# Side-chain changes in an antibody Fv designed against a HEAT repeat protein

The target is a HEAT repeat domain-containing protein from Enterobacteriaceae.

Target sequence: MSMSPAIANTFLFEMMKDKSKDVTLAVIYALGEGRCQADNIKRELRRLSESDDMEIKVAAIKALGRLYR

Starting Fv, numbered sequentially along each chain: VH: QVQLVESGGGVVRPGRSLRLSCAASGFTFFVLGMNWVRQAPGKGLEWVAYIRLINNVKYYRDSVKGRFTISRDDSKNTLYLQMNSLRTEDTAVYYCARYGFDEDTEDIGLLGMDVWGLGTTVTVSS VL: DIVMTQSPLSLSVTPGEPASISCRSSQSLAEFFGLDTLDWYLQKPGHSPQLLIYLADNRFSGVPDRFSGSGSGTEYTLKISRVEAEDVGVYYCMQGPHYPYTFGQGTKLEIK

Computed backbone of the complex, before any changes:
């Protein structure tokens, strides 16, 4: 099985539907590590950086830092 | 050619079991996920169950939870729906459908249910 | 569960005239990544459903360009610019960001 960055990001998108905090934190981390510059990914991380949940907010801010360096 | 063919439908009494199969050809189960969707006679479409490829997460509509099990066998390129404790309300044509990828995008490559089978009929009656 | 409400439920159209079908969700479908995960399907008489539109406004491969989708949030529309005889059948919207996935009630399109 071969997986492009776009396919991997699509799976990460789908996993957000699980509505699990642990899964959401893992998705945020993976998006930052992937360093994909796609507009939808940046938009999602910006949205999550405004979360009322401090763990999600902090994770999203860290992931954005990795993308914008 | 990409194709899905369902089988295993039939006429059974309430409380009995059936196992539906969905044989895929023209693609491997390298897809976002697989669905079962049903349609009661003269009625609309009703989603039944989903299995996500990458992590085998399964979701069911509430009315079938605990009675139906979705599964797959990648070596046979086949999707299954095990239906236990069947009720008259389960009478329908059952379709399998894949949730595919657009592999050529640089962004999110989500498609809808882009390939559907022809359906297999399940009739539950006394 | 997200309720998908289609309007109208039945539509009779003179060939060559436009048609419009609306779909309203009980809550926003733009859940993640700013993507409106709303599909449109057509079930022609005696056939399996087929995908027309995905992500609210993307035409699936092989679908004629007289079909278009639009909308965001909770309001979505499928338009057929010039209805043809082959377009008869039942049209369904389906939401994808929330389990269970849910379809609208269907809109039956007929030719006058």
């Amino acid at each position: 099985m071969s997986m492009s960055p776009a396919i991997a990001n699509t799976f990460l998108f789908e996993m957000m539907k699980d509505k699990s905090k642990d899964v959401t934190l893992a998705v945020i981390y993976a998006l930052g590590e992937g360093r994909c510059q796609a507009d939808n990914i940046k938009r999602e991380l910006r949205r999550l950086s405004e979360s009322d949940d401090m763990e999600i907010k902090v994770a999203a801010i860290k992931a954005l830092g990795r993308l914008y360096r | 050619q990409v194709q899905l063919v369902e089988s295993g439908g039939g006429v059974v009494r309430p409380g009995r079991s059936l196992r539906l199969s969905c044989a895929a050809s023209g693609f491997t189960f390298f897809v976002l996920g697989m669905n079962w969707v049903r349609q009661a006679p003269g009625k609309g479409l009703e989603w039944v169950a989903y299995i996500r490829l990458i992590n085998n997460v399964k979701y069911y509509r509430d009315s079938v939870k605990g009675r139906f099990t979705i599964s797959r066998d990648d070596s046979k390129n086949t999707l299954y729906l095990q239906m236990n404790s069947l009720r008259t309300e389960d009478t329908a044509v059952y379709y399998c459908a894949r949730y595919g990828f657009d592999e050529d995008t640089e962004d999110i490559g989500l498609l809808g249910m882009d390939v559907w089978g022809l359906g297999t009929t399940v009739t539950v009656s006394s | 569960d997200i309720v998908m409400t289609q309007s109208p439920l039945s539509l009779s159209v003179t060939p060559g005239e436009p048609a419009s079908i609306s779909c309203r969700s009980s809550q926003s479908l733009a859940e993640f990544f700013g993507l409106d995960t709303l599909d449109w399907y057509l079930q022609k008489p005696g056939h399996s459903p087929q995908l027309l539109i995905y992500l609210a406004d993307n035409r699936f491969s092989g679908v004629p360009d007289r079909f278009s989708g639009s909308g965001s949030g909770t309001e979505y529309t499928l338009k057929i610019s010039r209805v043809e005889a082959e377009d008869v059948g039942v049209y369904y919207c389906m939401q994808g960001p929330h389990y269970p996935y849910t379809f609208g009630q269907g809109t039956k399109l007929e030719i006058k």

All structures and effects on binding are computed rather than measured.

## 1. Heavy-chain Y59R and light-chain F32N

This mutant ranks far worse than the starting Fv, which remains the working design. Heavy-chain Tyr59 originally hydrogen-bonds to target Asp18, while light-chain Phe32 lies against target Phe13, Met16 and Lys17. The mutant cannot be placed reliably on the target. A small, polar asparagine probably replaces the ring's packing poorly, but either change could be responsible.

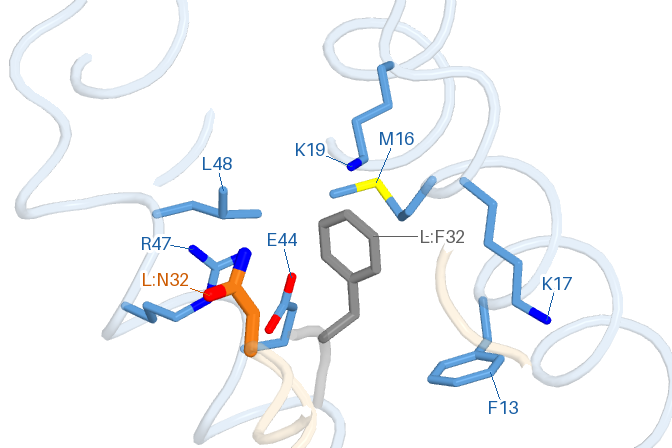
Light-chain F32N overlaid on the earlier pose near target Phe13, Met16 and Lys17, with the old side chain gray, the new one orange and target residues blue. Here and below, any dashes link polar atoms that lie close in one sampled model; only those that persist from model to model count as bonds in the text.

## 2. Heavy-chain L32Y and E106W, light-chain F32W

Together, these changes are predicted to weaken binding greatly and are discarded. In the working design, heavy-chain Leu32 fits against target Thr10, Phe11 and Glu14, whereas heavy-chain Glu106 only grazes target Cys36 and Ala38. Every replacement is bulkier, so crowding is plausible, although there is no dependable structure to locate a clash.

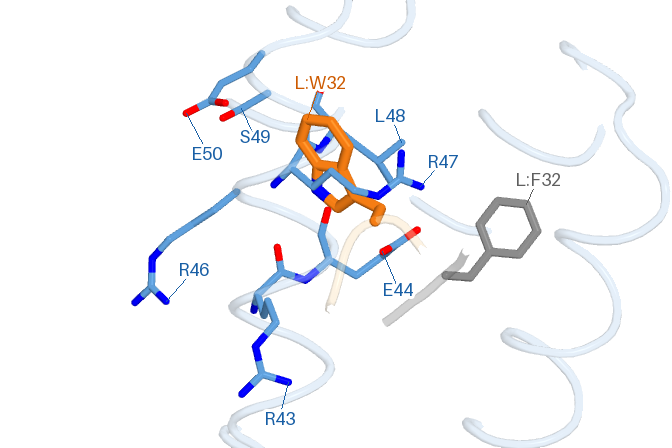
Light-chain F32W superimposed on the earlier pose, with target Arg43, Glu44, Arg47 and Leu48.

## 3. Heavy-chain Y50K and R52Y

The double mutant is a much poorer predicted binder and is not kept. Heavy-chain Arg52 normally forms a salt bridge with target Asp18, hydrogen-bonds to the target Glu14 backbone and rests against target Glu14 and Met15. Heavy-chain Tyr50 has only marginal contact. The new arrangement is uncertain, but tyrosine lacks arginine's charge, and a lysine two positions away apparently does not compensate.

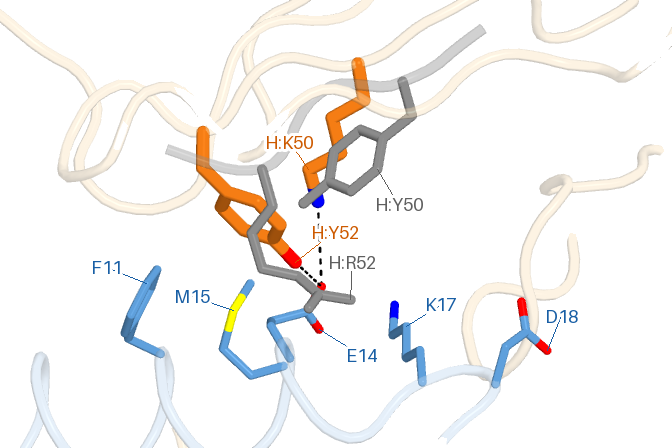
Heavy-chain R52Y and Y50K with target Glu14, Met15 and Asp18.

## 4. Heavy-chain G33S, light-chain F32Y and H98D

This combination ranks better and becomes the working design. Light-chain Tyr32 preserves the packing against target Phe13, Met16 and Lys17 and adds a hydrogen bond to the Met16 backbone. Light-chain Asp98 only brushes target Lys19, to which histidine was hydrogen-bonded, and heavy-chain position 33 has no persistent contact before or after.

Target Glu14 also gains packing from heavy-chain Tyr50 and a hydrogen bond from light-chain Tyr99. Keeping the ring while adding a hydroxyl may help, but no single change can be credited.

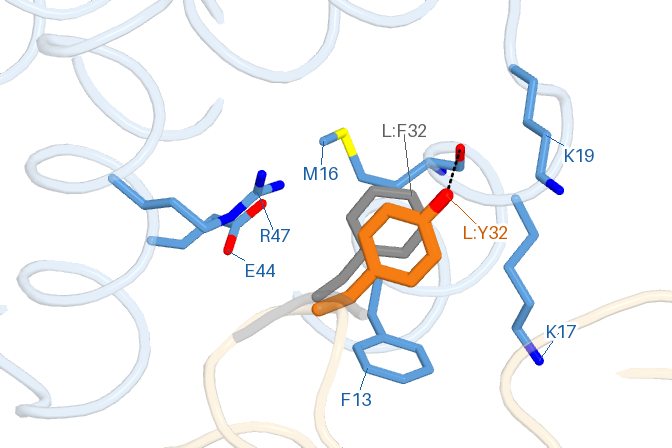
Light-chain F32Y beside target Phe13, Met16 and Lys17.

## 5. Heavy-chain R52N and light-chain F33Y

Predicted binding weakens sharply with this pair, so the working design stands. Light-chain Phe33 ordinarily sits among target Phe13, Leu31, Asn40, Ile41 and Glu44, with its backbone hydrogen-bonded to target Arg43 and Glu44. No reliable complex emerges for the mutant. A hydroxyl may be costly to bury in this partly hydrophobic site, while the short, neutral asparagine cannot reproduce heavy-chain Arg52's salt bridge.

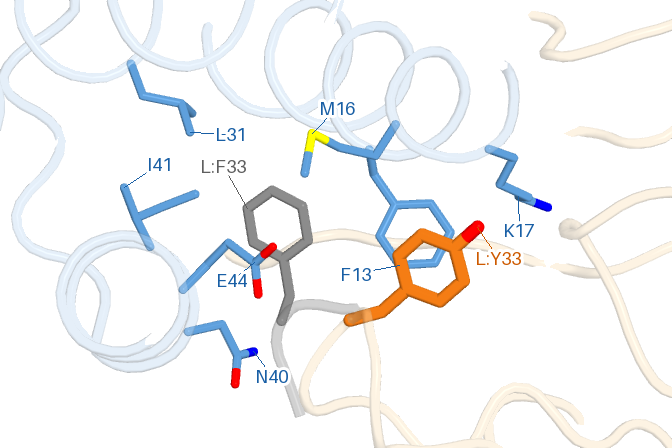
Light-chain F33Y overlaid on the earlier pose among target Phe13, Leu31, Ile41 and Glu44.

## 6. Heavy-chain E106F and light-chain F33M

The mutant ranks far worse and is set aside. Heavy-chain Glu106 scarcely reaches target Asn9 and Cys36, whereas light-chain Phe33 is closely surrounded by target residues. Flexible methionine may fill that site less well than a flat ring. The modelled placement is too uncertain to confirm this or to exclude an effect of the new heavy-chain phenylalanine.

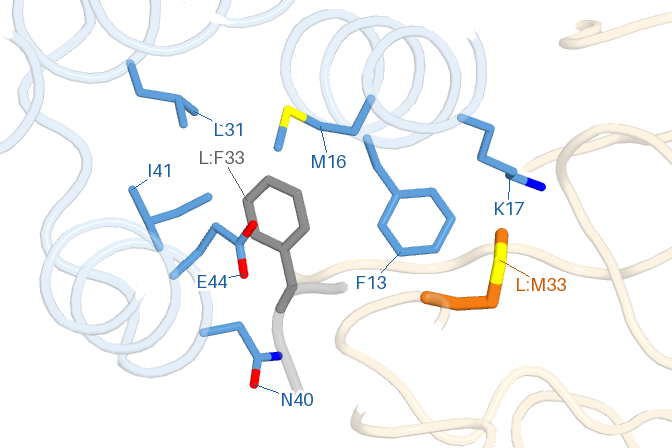
Light-chain F33M superimposed on the earlier pose near target Phe13, Leu31 and Ile41.

## 7. Heavy-chain F101V and D107V

Introducing both valines gives a poorer predicted binder, and neither is retained. Heavy-chain Val101 still meets target Ile7 and Thr10 but no longer reaches Phe11. Heavy-chain Val107 contacts target Ala38 and Ile41, giving up aspartate's hydrogen bond to Asn40. The backbone bond from light-chain Phe33 to target Arg43 also disappears. These losses suggest that the heavy chain benefits from reach at 101 and polarity at 107.

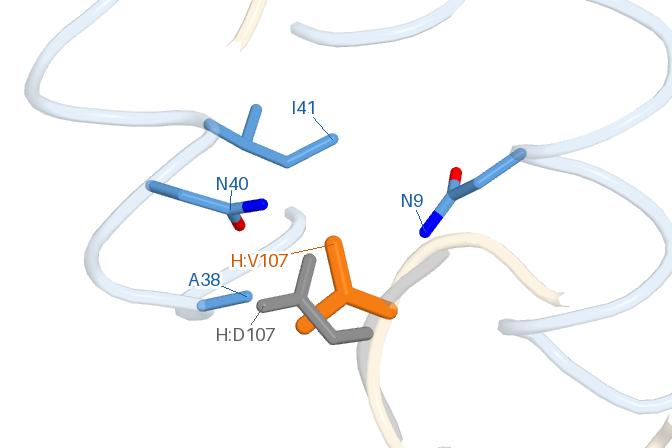
Heavy-chain D107V with target Ala38, Asn40 and Ile41.

## 8. Heavy-chain Y50N and L53F

These changes rank worse, leaving the working design as it is. Heavy-chain Tyr50 both touches and hydrogen-bonds to target Glu14, whereas the shorter asparagine makes no lasting contact. Heavy-chain Phe53 newly reaches target Phe11, but heavy-chain Leu32 loses that same partner. The gains, which include a salt bridge from heavy-chain Arg52 to target Glu14, seem insufficient to offset the losses.

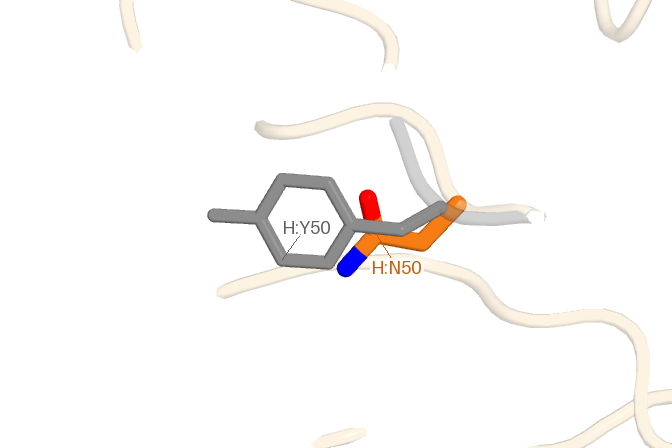
Heavy-chain Y50N with the old binder overlaid on the new pose and no target residue near enough to draw.

## 9. Heavy-chain F30E and light-chain Y101F

This pair is predicted to weaken binding substantially and is dropped. Heavy-chain Phe30 lies against target Met3 and Ile7, nonpolar partners that glutamate fails to retain. Removing the hydroxyl of light-chain Tyr101 eliminates its hydrogen bond to target Glu14. Heavy-chain Leu32 also loses its packing against target Thr10, Phe11 and Glu14, suggesting that the disruption spreads beyond the changed residues.

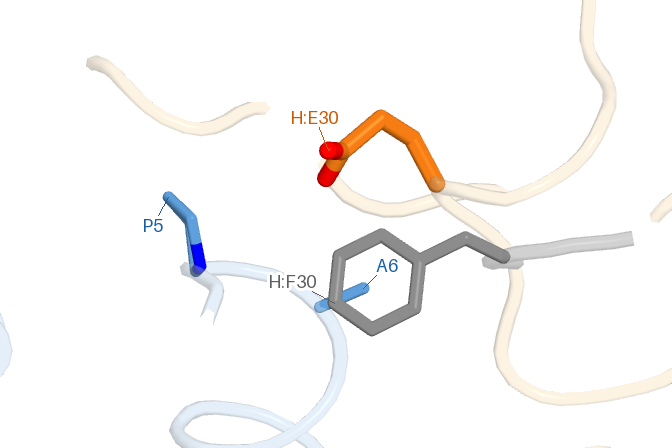
Heavy-chain F30E near target Pro5 and Ala6, with the old binder overlaid on the new pose.

## 10. Heavy-chain E106D and I108V

The mutant is a better predicted binder, and both changes enter the working design. Each removes one carbon while preserving side-chain character. Heavy-chain Asp106 remains at the fringe of the interface. Heavy-chain Val108 keeps contact with target Phe13 but lacks isoleucine's contacts with target Asn9 and Ile41, and heavy-chain Arg52 loses its packing against target Met15. The contacts do not explain the improvement.

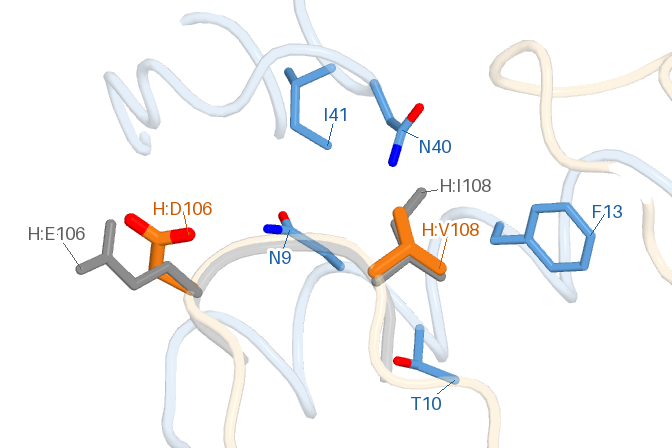
Heavy-chain I108V and E106D with target Asn9, Thr10, Phe13 and Ile41.

## 11. Light-chain Y32M and F33L

Replacing both rings ranks far worse, and the working design is unchanged. Light-chain Met32 retains target Phe13 and Met16 but loses Lys17. Light-chain Leu33 retains target Phe13, Asn40 and Glu44 but loses Leu31 and Ile41. Some heavy-chain packing is gained elsewhere, while light-chain Tyr101 loses its bond to target Glu14. Hydrophobicity alone appears insufficient for this pair of positions, where ring size and shape may matter.

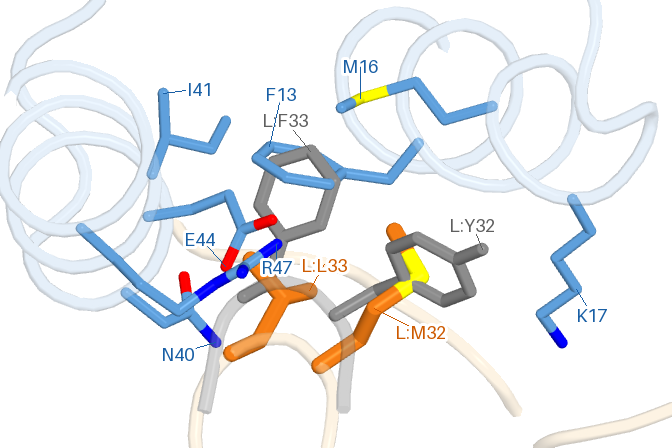
Light-chain F33L and Y32M with target Phe13, Met16, Lys17 and Ile41.

## 12. Heavy-chain R52D and D106V

A much poorer predicted binder results, and neither change is kept. Aspartate at heavy-chain 52 puts negative charge where arginine engaged target Glu14 and Asp18, so repulsion is a reasonable explanation. Heavy-chain Asp106 has only glancing contacts to lose, though valine could alter its loop. No trustworthy geometry is available to test either idea.

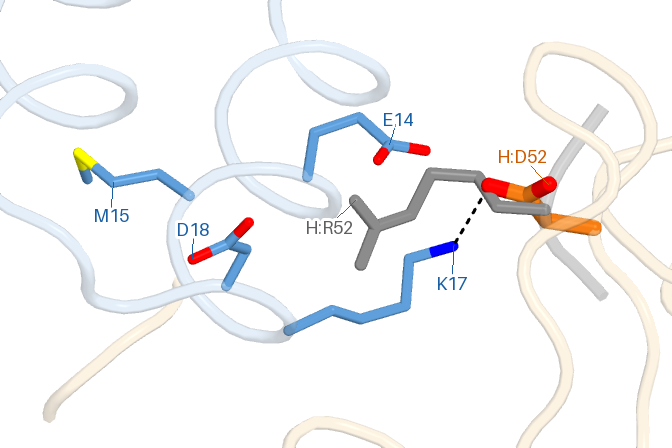
Heavy-chain R52D with target Glu14, Met15, Lys17 and Asp18.

## 13. Heavy-chain F101W and light-chain D98L

This mutant ranks far below the working design and is rejected. Before the changes, heavy-chain Phe101 nestles against target Ile7, Thr10 and Phe11, and light-chain Asp98 has come to form a salt bridge with target Lys19. Leucine cannot maintain that pairing, and tryptophan may be too large for the phenylalanine site. Both explanations are tentative because the mutant's binding mode is unresolved.

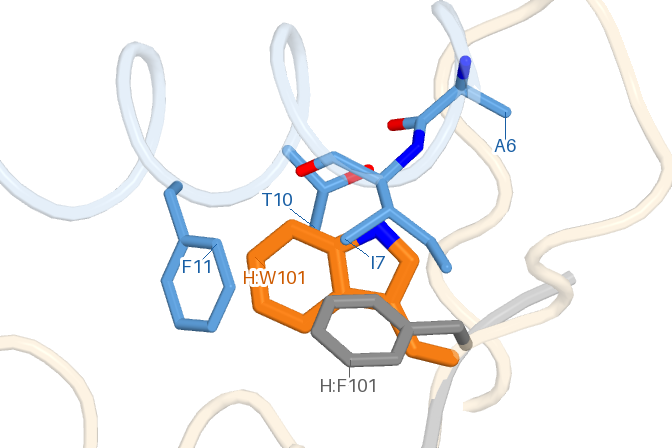
Heavy-chain F101W overlaid on the earlier pose near target Ile7, Thr10 and Phe11.

## 14. Light-chain G96S and P97A

These adjacent changes are predicted to strengthen binding and are carried into the working design. Light-chain Ser96 keeps glycine's backbone hydrogen bond to target Lys17, and light-chain Ala97, like proline, only skims that residue. Elsewhere, heavy-chain Arg52 regains packing against target Phe11 and Met15. Replacing glycine and proline could alter the loop's preferred shape, but the local contacts offer no clear explanation.

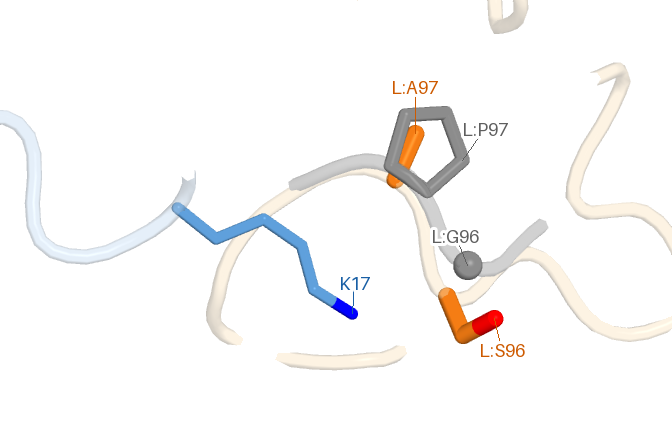
Light-chain G96S and P97A beside target Lys17.

## 15. Heavy-chain D107I, light-chain F33W and G34S

The triple mutant ranks much worse and is not adopted. Heavy-chain Ile107 forfeits aspartate's hydrogen bonds to target Asp39 and Asn40, and the Fv shifts on the target. Light-chain Trp33 reaches target Met16, Val27 and Leu48 but leaves Phe13, Asn40 and Ile41. Light-chain Ser34 gains a backbone hydrogen bond to target Glu44, while heavy-chain Phe30 and Leu32 lose packing. The new contacts seem to come at the expense of the established fit.

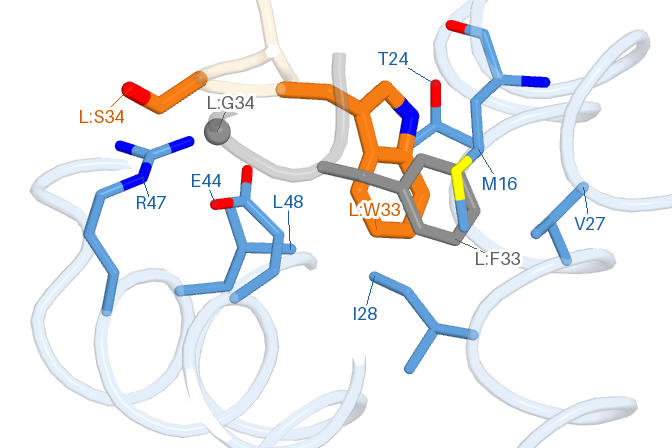
Light-chain F33W and G34S near target Met16, Val27, Glu44 and Arg47, with the old binder overlaid on the new pose.

## 16. Heavy-chain L32D and light-chain Y99D

The two aspartates are predicted to weaken binding severely and are discarded. In the working design, heavy-chain Leu32 rests against target Thr10, Phe11 and Glu14, and light-chain Tyr99 hydrogen-bonds to target Glu14 while lying along Lys17. The mutant has no well-defined placement. Both changes probably remove packing and bring negative charge close to the acidic target Glu14.

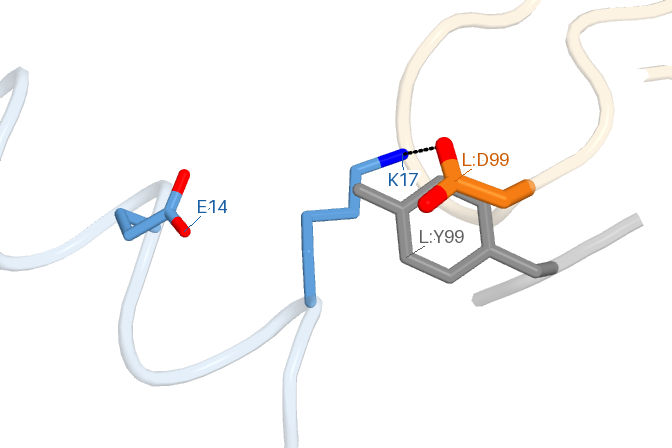
Light-chain Y99D with target Glu14 and Lys17.

## Final design and predicted preferences

Mutant 14 is the best design overall and ranks far better than the starting Fv. It carries heavy-chain G33S, E106D and I108V with light-chain F32Y, G96S, P97A and H98D.

Final sequence: VH: QVQLVESGGGVVRPGRSLRLSCAASGFTFFVLSMNWVRQAPGKGLEWVAYIRLINNVKYYRDSVKGRFTISRDDSKNTLYLQMNSLRTEDTAVYYCARYGFDEDTDDVGLLGMDVWGLGTTVTVSS VL: DIVMTQSPLSLSVTPGEPASISCRSSQSLAEYFGLDTLDWYLQKPGHSPQLLIYLADNRFSGVPDRFSGSGSGTEYTLKISRVEAEDVGVYYCMQSADYPYTFGQGTKLEIK

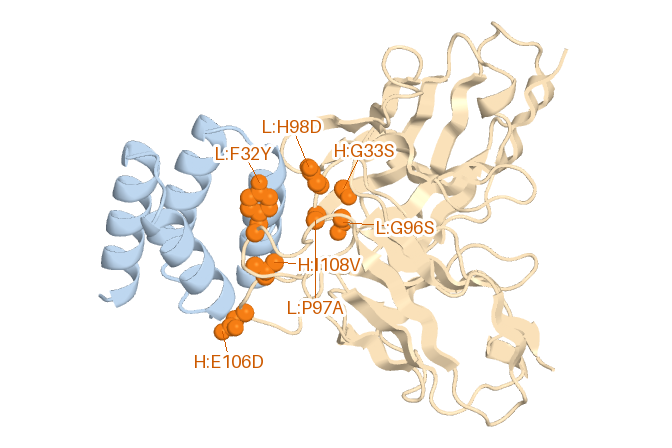
The final complex, with the target pale blue, the binder pale orange and side chains that differ from the start shown as orange spheres.

Because every mutant combines changes, preferences at individual positions are inferred. The predictions favor nonpolar packing along the target surface formed by Met3, Ile7, Thr10 and Phe11, supplied by heavy-chain Phe30, Leu32, Ile54 and Phe101. Around target Phe13, they favor tyrosine or phenylalanine at light-chain 32 and phenylalanine at light-chain 33, supported by heavy-chain Val108 and Leu110.

The favored polar contacts pair heavy-chain Arg52 with target Asp18, light-chain Asp98 with target Lys19, and heavy-chain Asp107 with target Asn40 and the adjoining backbone. Tyrosines at heavy-chain 50 and light-chain 99 and 101 provide hydrogen bonds to target Glu14.

The predictions disfavor combinations that put acidic residues beside target Glu14 or Asp18, make heavy-chain 106 or 107 hydrophobic, or replace heavy-chain Arg52, heavy-chain Phe101 or light-chain Phe33. They favor modest changes in the surrounding loops that leave this central packing and hydrogen bonding intact.